# Designing a minibinder against a flavin reductase family protein

The target was a flavin reductase family protein, and the site posed a problem of mixed chemistry. Loops and short helices presented polar side chains, acidic groups and backbone atoms alongside aliphatic and aromatic surfaces. A binder had to cover nonpolar area without stranding polar groups that had given up their water. All structures and binding effects here are model predictions, and experiments might show something different.

Target sequence: MNKIKLGNKNHLYPNPVILVGVNVNGNPNYLNVSYAGIANRVPSMISISLNKSHYSCNGIKENMTFSINIPSLDMLEITDYCGIVSGADVDKSKLFNTFYGSLKNAPMIEECPINIECKVIHKMDLEGSNMLLIGKVIETYSDEKYLTNGIPDINKVNPILLSIYEFNYYSLGKKVGKAWSIGKNIKVI

Starting binder, 67 residues: MSPKEKRRMQLHDAIGNAKNIIEVAEEVLGGDTSRLSPELIANLERKLREAQAALRDSERRLAELDA

The predicted pose of the binder on its target:
């Protein structure tokens, strides 16, 4: 056995890179977030985990809404800028063109290939650094140029991946097989 | 949103970003580093110092804003 222990750390890969939008007193605010996942298929629900120190947590308390905005790789630098400390004097809402959908108070980023607006249904203090939010998906938006046969095409979306403990971003790799199909090549005798 | 409230939001977001960076860097550096390259260790130590300094500066500026 060549396994070694890495400790009790969050070595769960890959991490998506998203921008979370929250209105705070009517003003859009955007955060770089990588702690996100699908929480439920039916009805559609998404989880996000936010550092409690982020001011958007106050907007969550007031509005119980948030958005998920999936940046493309050509937005790498501006997306990373939202997650670093050097932008302390910058209004992040001015970096993007904001729009609203069915929810009046979940700001979304027009430049992002995919936008998802959510109503918060669970808010959990996990004891420690983060608050866990479960959002029910109200609507999802994209542009025709990112779709193939009416469905978002991940190669056209071209999302960003994070390797958190390496402090590195990665691009999407090539398609390597059809899901729920390629496993049929395994022969079990 | 007033200019003061907007600045408060910006400072809190900087604090949150700094804490995220500090947490990950300390997690790596506080574990077994014997398998890490000297270059990675030096980079993490620099990021940690920068984030800690920015955290202190943002907290001070937030306190001054509320004074």

The binder's first helix ran along the site, passing the target's Tyr55, His54 and Tyr165, while its second helix reached the target's Phe167, Val85 and Asp89. Each mutant carried two binder mutations and was compared with the working design, the best sequence up to that point.

Mutant 1. G16K and E27Y both altered the first helix. Gly16 had grazed the target's Asn51, Ser53 and His54, while Glu27 had hydrogen-bonded to its Lys9 and Tyr165. Computed binding went down sharply. The mutant could not be placed reliably, so its contacts were unknown. Lysine may have been too large for the space over glycine, or the glutamate may have been missed.

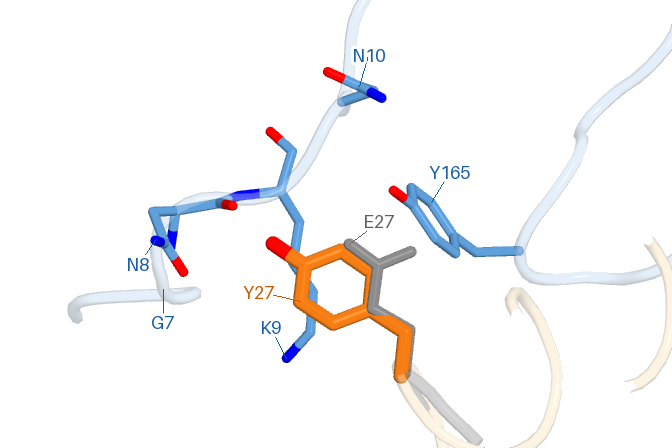
E27Y overlaid on the earlier design's pose, with the old side chain gray, the new one orange and target residues, including Lys9 and Tyr165, blue. Here and below, any dashes link polar atoms that lie close in one sampled model; only those that persist from model to model count as bonds in the text.

Mutant 2. D13V was paired with E23F. Asp13 had hydrogen-bonded to the target's Asn29 and Tyr55 backbone and rested against Leu31 and His54; Glu23 had only brushed the target's Ser129. Predicted affinity was far lower, and no dependable binding arrangement emerged. Valine cannot make aspartate's side-chain hydrogen bonds, which made D13V the likelier cause, although it was not tested alone.

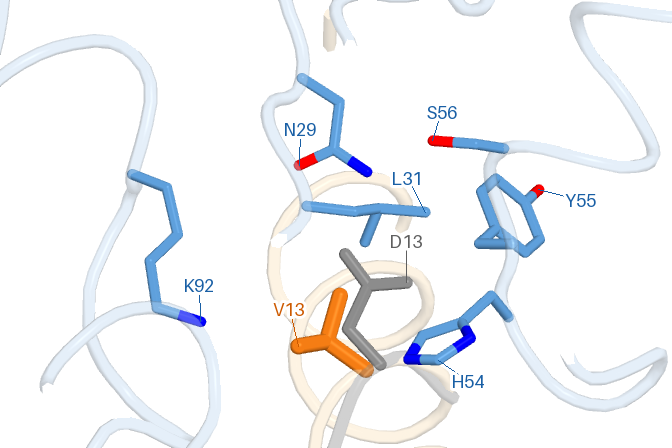
D13V overlaid on the earlier design's pose, near the target's Asn29, Leu31, His54 and Tyr55.

Mutant 3. E23G removed the side chain that skimmed the target's Ser129, and L44Y replaced a second-helix leucine lying against the target's Phe167. The pair was predicted to be tolerated, with essentially no change, and was not kept. Tyr44 retained the Phe167 contact and hydrogen-bonded to the target's Tyr165 backbone. Gly23 made no lasting contact, and the binder's Gln10 left the target's Val90. Small gains and losses may have cancelled.

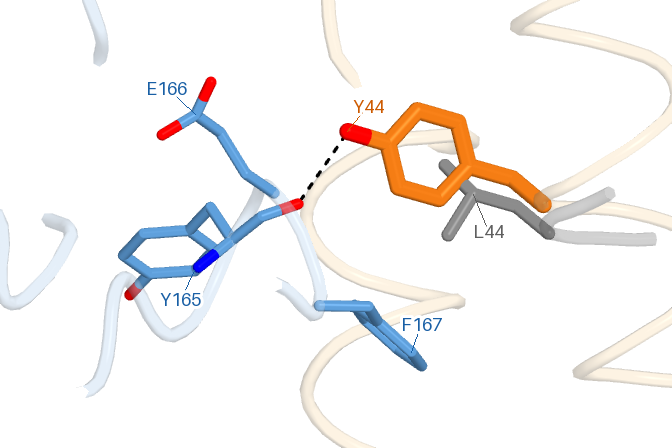
L44Y beside the target's Tyr165, Glu166 and Phe167.

Mutant 4. Q10M changed a first-helix glutamine touching the target's Val90, and N43F changed a second-helix asparagine with no consistent target contact. The modelled interaction got stronger, and this became the working design. Met10 lay across the target's Asp89, Val90 and Asp91, while Phe43 reached its Phe167. A flexible nonpolar chain and an added aromatic ring probably both buried more surface, but their shares could not be separated.

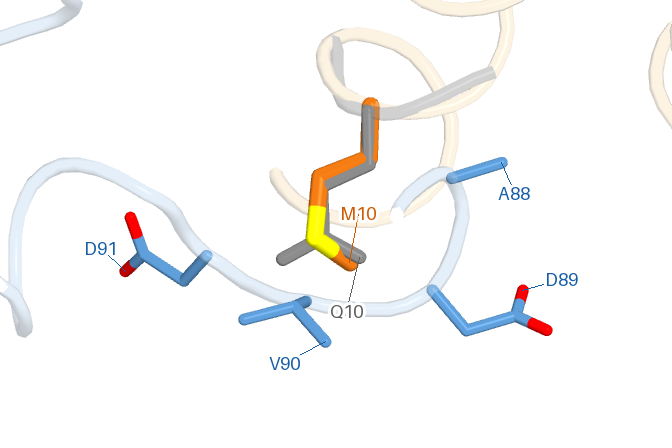
Q10M beside the target's Ala88, Asp89, Val90 and Asp91.

Mutant 5. G16I added a branched side chain where glycine had lightly met the target's Asn51, Ser53 and His54, and L44F enlarged the leucine against its Phe167. The combination was predicted to be severely damaging. Ile16 pressed against those same polar residues, and Phe44 met the target's Glu166 and Phe167. The binder's Glu5 gained a hydrogen bond to the target's Tyr55, but its Asn17 and Lys19 lost theirs to His54 and Ser53. Bulk at position 16 probably displaced these neighbours, consistent with mutant 1.

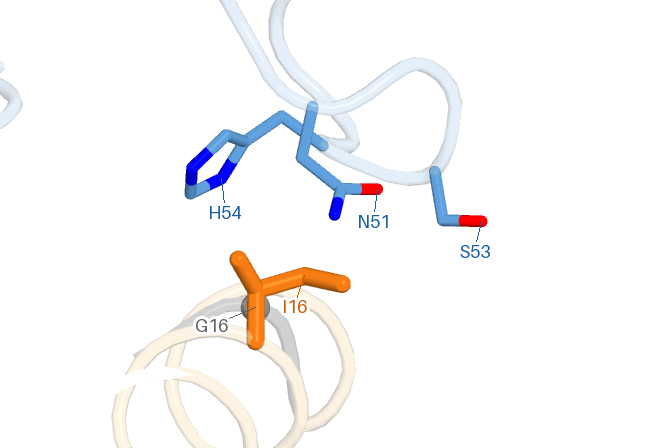
G16I beside the target's Asn51, Ser53 and His54.

Mutant 6. N17T and N20L replaced asparagines one turn apart on the first helix. Asn17 had hydrogen-bonded to the target's His54 and the backbone of Cys82 and Ile84, and Asn20 to the target's Asn51. Computed binding fell steeply. Thr17 merely leaned on the target's Ile84 and Val85, and Leu20 hardly reached its Tyr35 and Ile164. The binder's Asp13 picked up a hydrogen bond to His54, apparently too little to replace those of the amides.

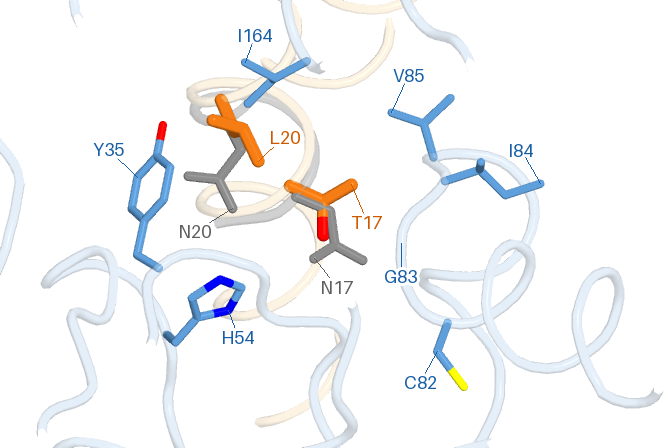
N17T and N20L among the target's Tyr35, His54, Cys82, Ile84, Val85 and Ile164.

Mutant 7. E23Y and L40F placed rings where Glu23 had grazed the target's Asn51 and Ser129 and second-helix Leu40 had grazed its Glu166. Predicted affinity was higher, and both mutations were carried into the working design. Tyr23 settled against Ser129 and Phe40 against Glu166, although the binder's Lys47 left the target's Phe167. The larger side chains plausibly closed gaps at the edge of the interface.

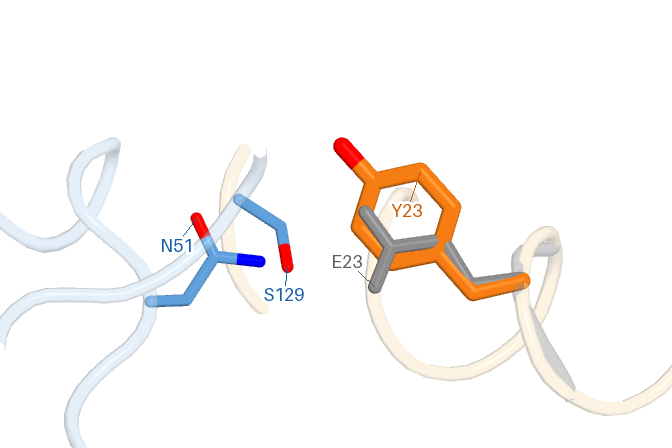
E23Y near the target's Asn51 and Ser129.

Mutant 8. A25L enlarged a first-helix alanine just within reach of the target's Phe167, and F43Y added a hydroxyl to the ring already touching that residue. The modelled interaction got weaker. Leu25 met Phe167, but Tyr43 held no stable contact, and the binder's Phe40 and Glu27 lost their packing with the target's Glu166 and Lys9, respectively. Leucine may have crowded the ring out, or the hydroxyl may have favored solvent.

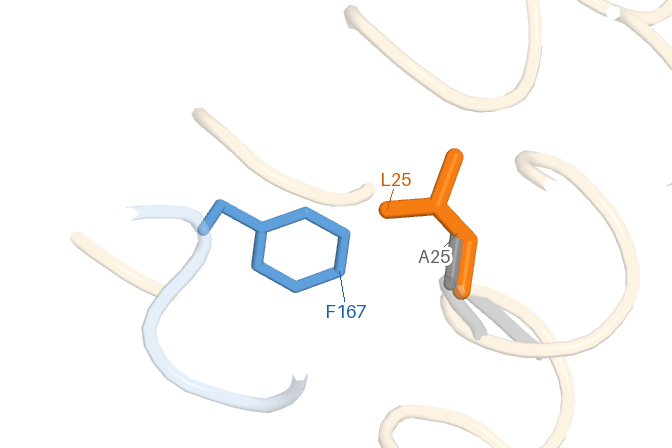
A25L beside the target's Phe167.

Mutant 9. M10F and A14F changed adjacent turns of the first helix, where Met10 had spanned the target's Asp89 to Asp91 and Ala14 had sat against its Ala88. Computed binding went down. Phe10 kept methionine's partners, while Phe14 met the target's Val85 and Gly87 instead of Ala88. The binder's Arg7 even gained a salt bridge to Asp89. The contacts did not explain the decline, though rigid rings may have fitted this surface less comfortably.

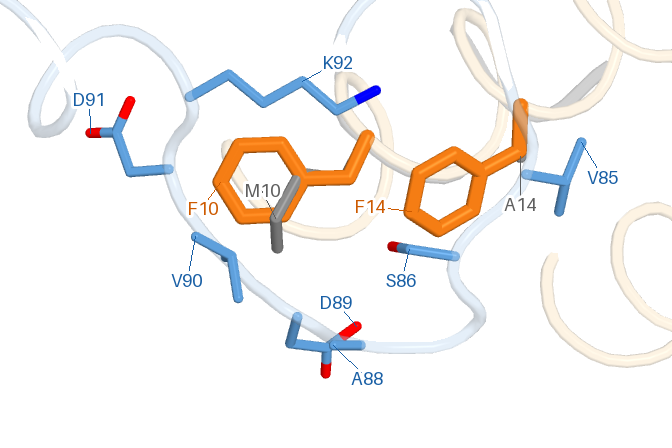
M10F and A14F near the target's Val85, Ala88, Asp89, Val90 and Asp91.

Mutant 10. N17Q lengthened the amide bonded to the target's His54, Cys82 and Ile84, and K47G removed a second-helix lysine in marginal contact with its Phe167. These mutations were expected to reduce affinity greatly. Gln17 touched only the target's Gly83, without those hydrogen bonds, and Gly47 had no persistent partner. An extra methylene probably put the amide out of register, and glycine may also have loosened the second helix.

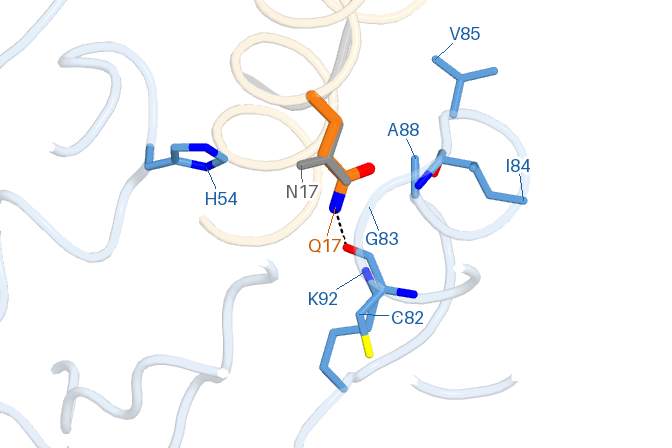
N17Q among the target's His54, Cys82, Gly83 and Ile84.

Mutant 11. M10V shortened the side chain across the target's Asp89 to Asp91, and F40W enlarged the ring against its Glu166. Predicted affinity was lower. Val10 kept Asp89 and Val90 but fell short of Asp91, whereas Trp40 touched both Glu166 and Phe167. Valine's shorter reach and poorer helix propensity may have been responsible, though a cost from tryptophan could not be excluded.

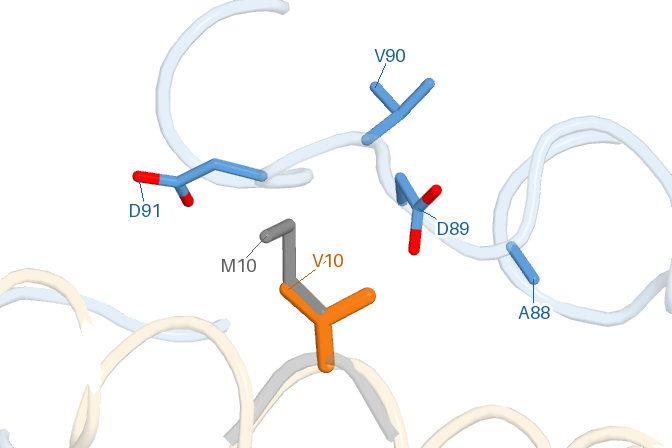
M10V beside the target's Asp89, Val90 and Asp91.

Mutant 12. M10A trimmed the same methionine from the target's Asp89 to Asp91, and F40Y hydroxylated the ring at its Glu166. The result was a weaker modelled interaction. Ala10 only skimmed the target's Ala88 and Val90, and Tyr40 traded Glu166 for a hydrogen bond to the target's Tyr165 backbone. The binder's Asn17 lost its bonds to His54, while its Asp13 and Gly16 gained bonds to His54 and Asn51, respectively. The rearranged polar contacts seemingly did not repay the lost packing.

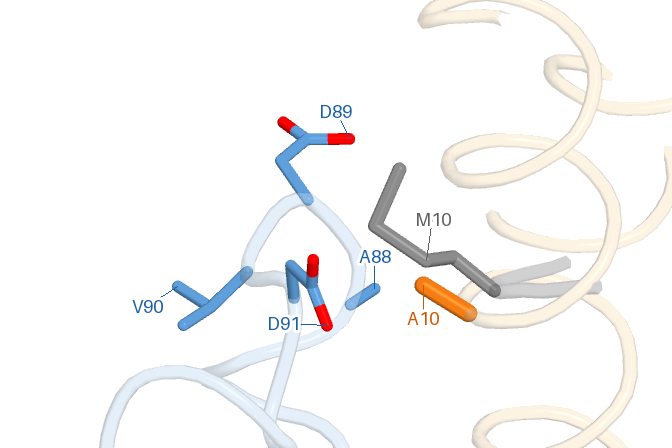
M10A beside the target's Ala88 and Val90.

Mutant 13. M10Y put a phenol in place of the methionine on the target's Asp89 to Asp91, and V24F enlarged a first-helix valine nestled among its Ile164, Tyr165 and Phe167. Computed binding dropped a long way. Tyr10 kept methionine's partners and hydrogen-bonded to Asp91, but the binder's Lys6 lost its salt bridge there. Phe24 kept valine's partners and added the target's Tyr35. Competition for Asp91 or overfilling at position 24 could have outweighed the added contacts.

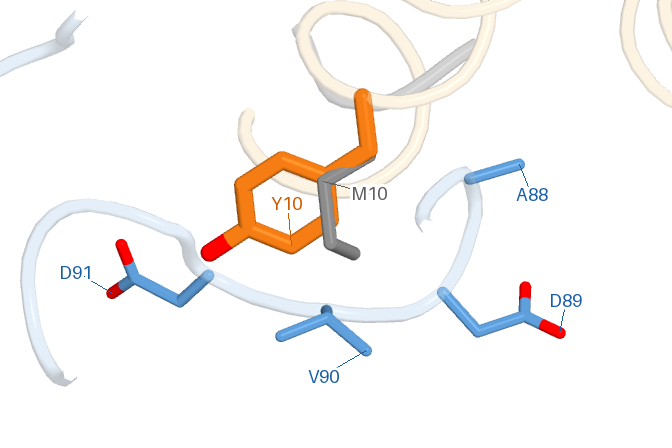
M10Y beside the target's Asp89, Val90 and Asp91.

Mutant 14. N17G removed the amide bonded to the target's His54, Cys82 and Ile84, and V24D put a charge against its Ile164, Tyr165 and Phe167. The pair was predicted to be damaging. Gly17 scarcely met His54, Asp24 lost Tyr165, and the binder's Glu27 also lost its hydrogen bond to Tyr165. Missing hydrogen bonds and a carboxylate in nonpolar surroundings were both plausible costs.

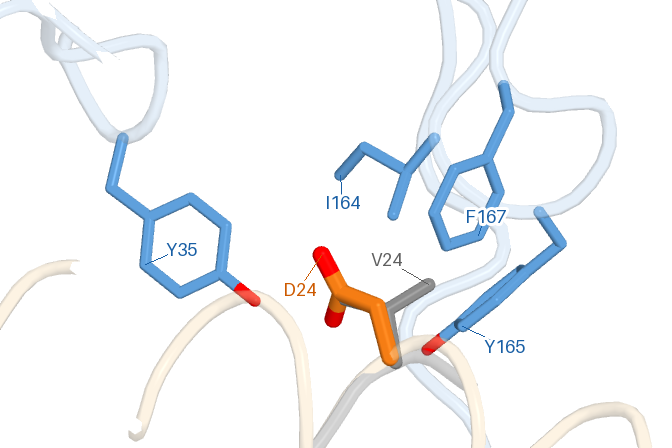
V24D among the target's Tyr35, Ile164, Tyr165 and Phe167.

Mutant 15. Y23E restored glutamate where tyrosine had rested on the target's Ser129, and F40Y again changed the ring at its Glu166. Predicted affinity came out lower. Glu23 hydrogen-bonded to the target's Asn51 and Tyr40 to its Tyr165 backbone, but the Ser129 and Glu166 contacts were gone. Hydrogen bonds that compete with water were probably worth less than the packing they replaced.

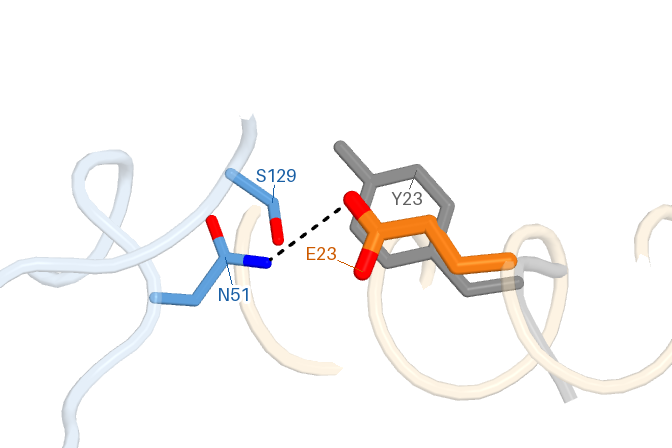
Y23E near the target's Asn51 and Ser129.

Mutant 16. R7E reversed the charge of a first-helix residue without a regular target partner, and L44M replaced the leucine against the target's Phe167. The modelled interaction weakened. Glu7 remained unengaged, Met44 kept Phe167, and the binder's Ile21 and Lys47 also reached that ring. The binder's Asn17, however, lost its hydrogen bonds to the target's His54 as Asp13 gained one. Glu7 may have been repelled by the target's acidic Asp89 region, but the cause of the shift at His54 was unclear.

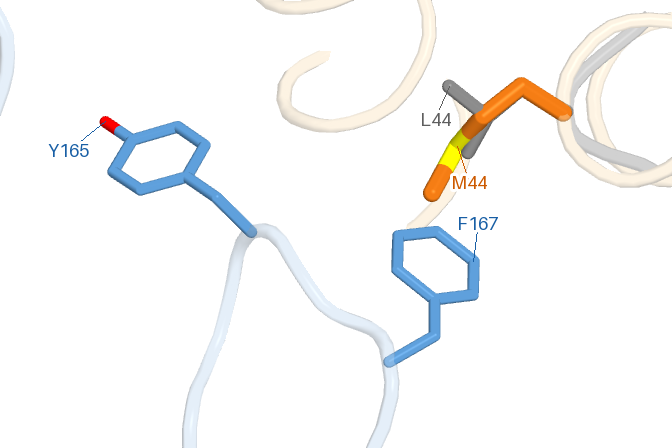
L44M beside the target's Tyr165 and Phe167.

The best design overall was mutant 7, carrying Q10M, E23Y, L40F and N43F. Its predicted affinity was far higher than that of the starting binder, and its interface was modelled with confidence.

Final binder: MSPKEKRRMMLHDAIGNAKNIIYVAEEVLGGDTSRLSPEFIAFLERKLREAQAALRDSERRLAELDA

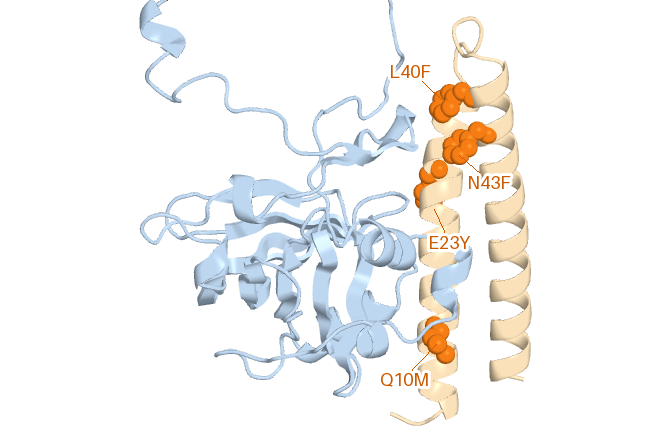
The final complex, with the target pale blue, the binder pale orange and the side chains that differ from the start as orange spheres.

Because mutations came in pairs, preferences at single positions remained inferences. The predictions favored a closely fitted polar centre on the binder's first helix. Asp13 bonded to the target's Asn29 and Tyr55, Asn17 to His54 and the Cys82 and Ile84 backbone, Lys19 to Ser53, and Asn20 to Asn51, with Gly16 leaving room among them. Farther out, the binder's Lys6 and Arg61 paired with the target's Asp91 and Asp89, respectively, and its Glu27 bonded to Tyr165.

Around that centre, the predictions favored nonpolar and aromatic side chains of matched size: flexible Met10 over the target's Asp89 to Asp91, compact Val24 among Ile164, Tyr165 and Phe167, Tyr23 at Ser129, Phe40 at Glu166, and Phe43 and Leu44 at Phe167. They argued against bulk at binder positions 14 and 16, any tested replacement of Asn17, rings or short side chains at 10, charge or a ring at 24, and trading the packing at 23 and 40 for hydrogen bonds.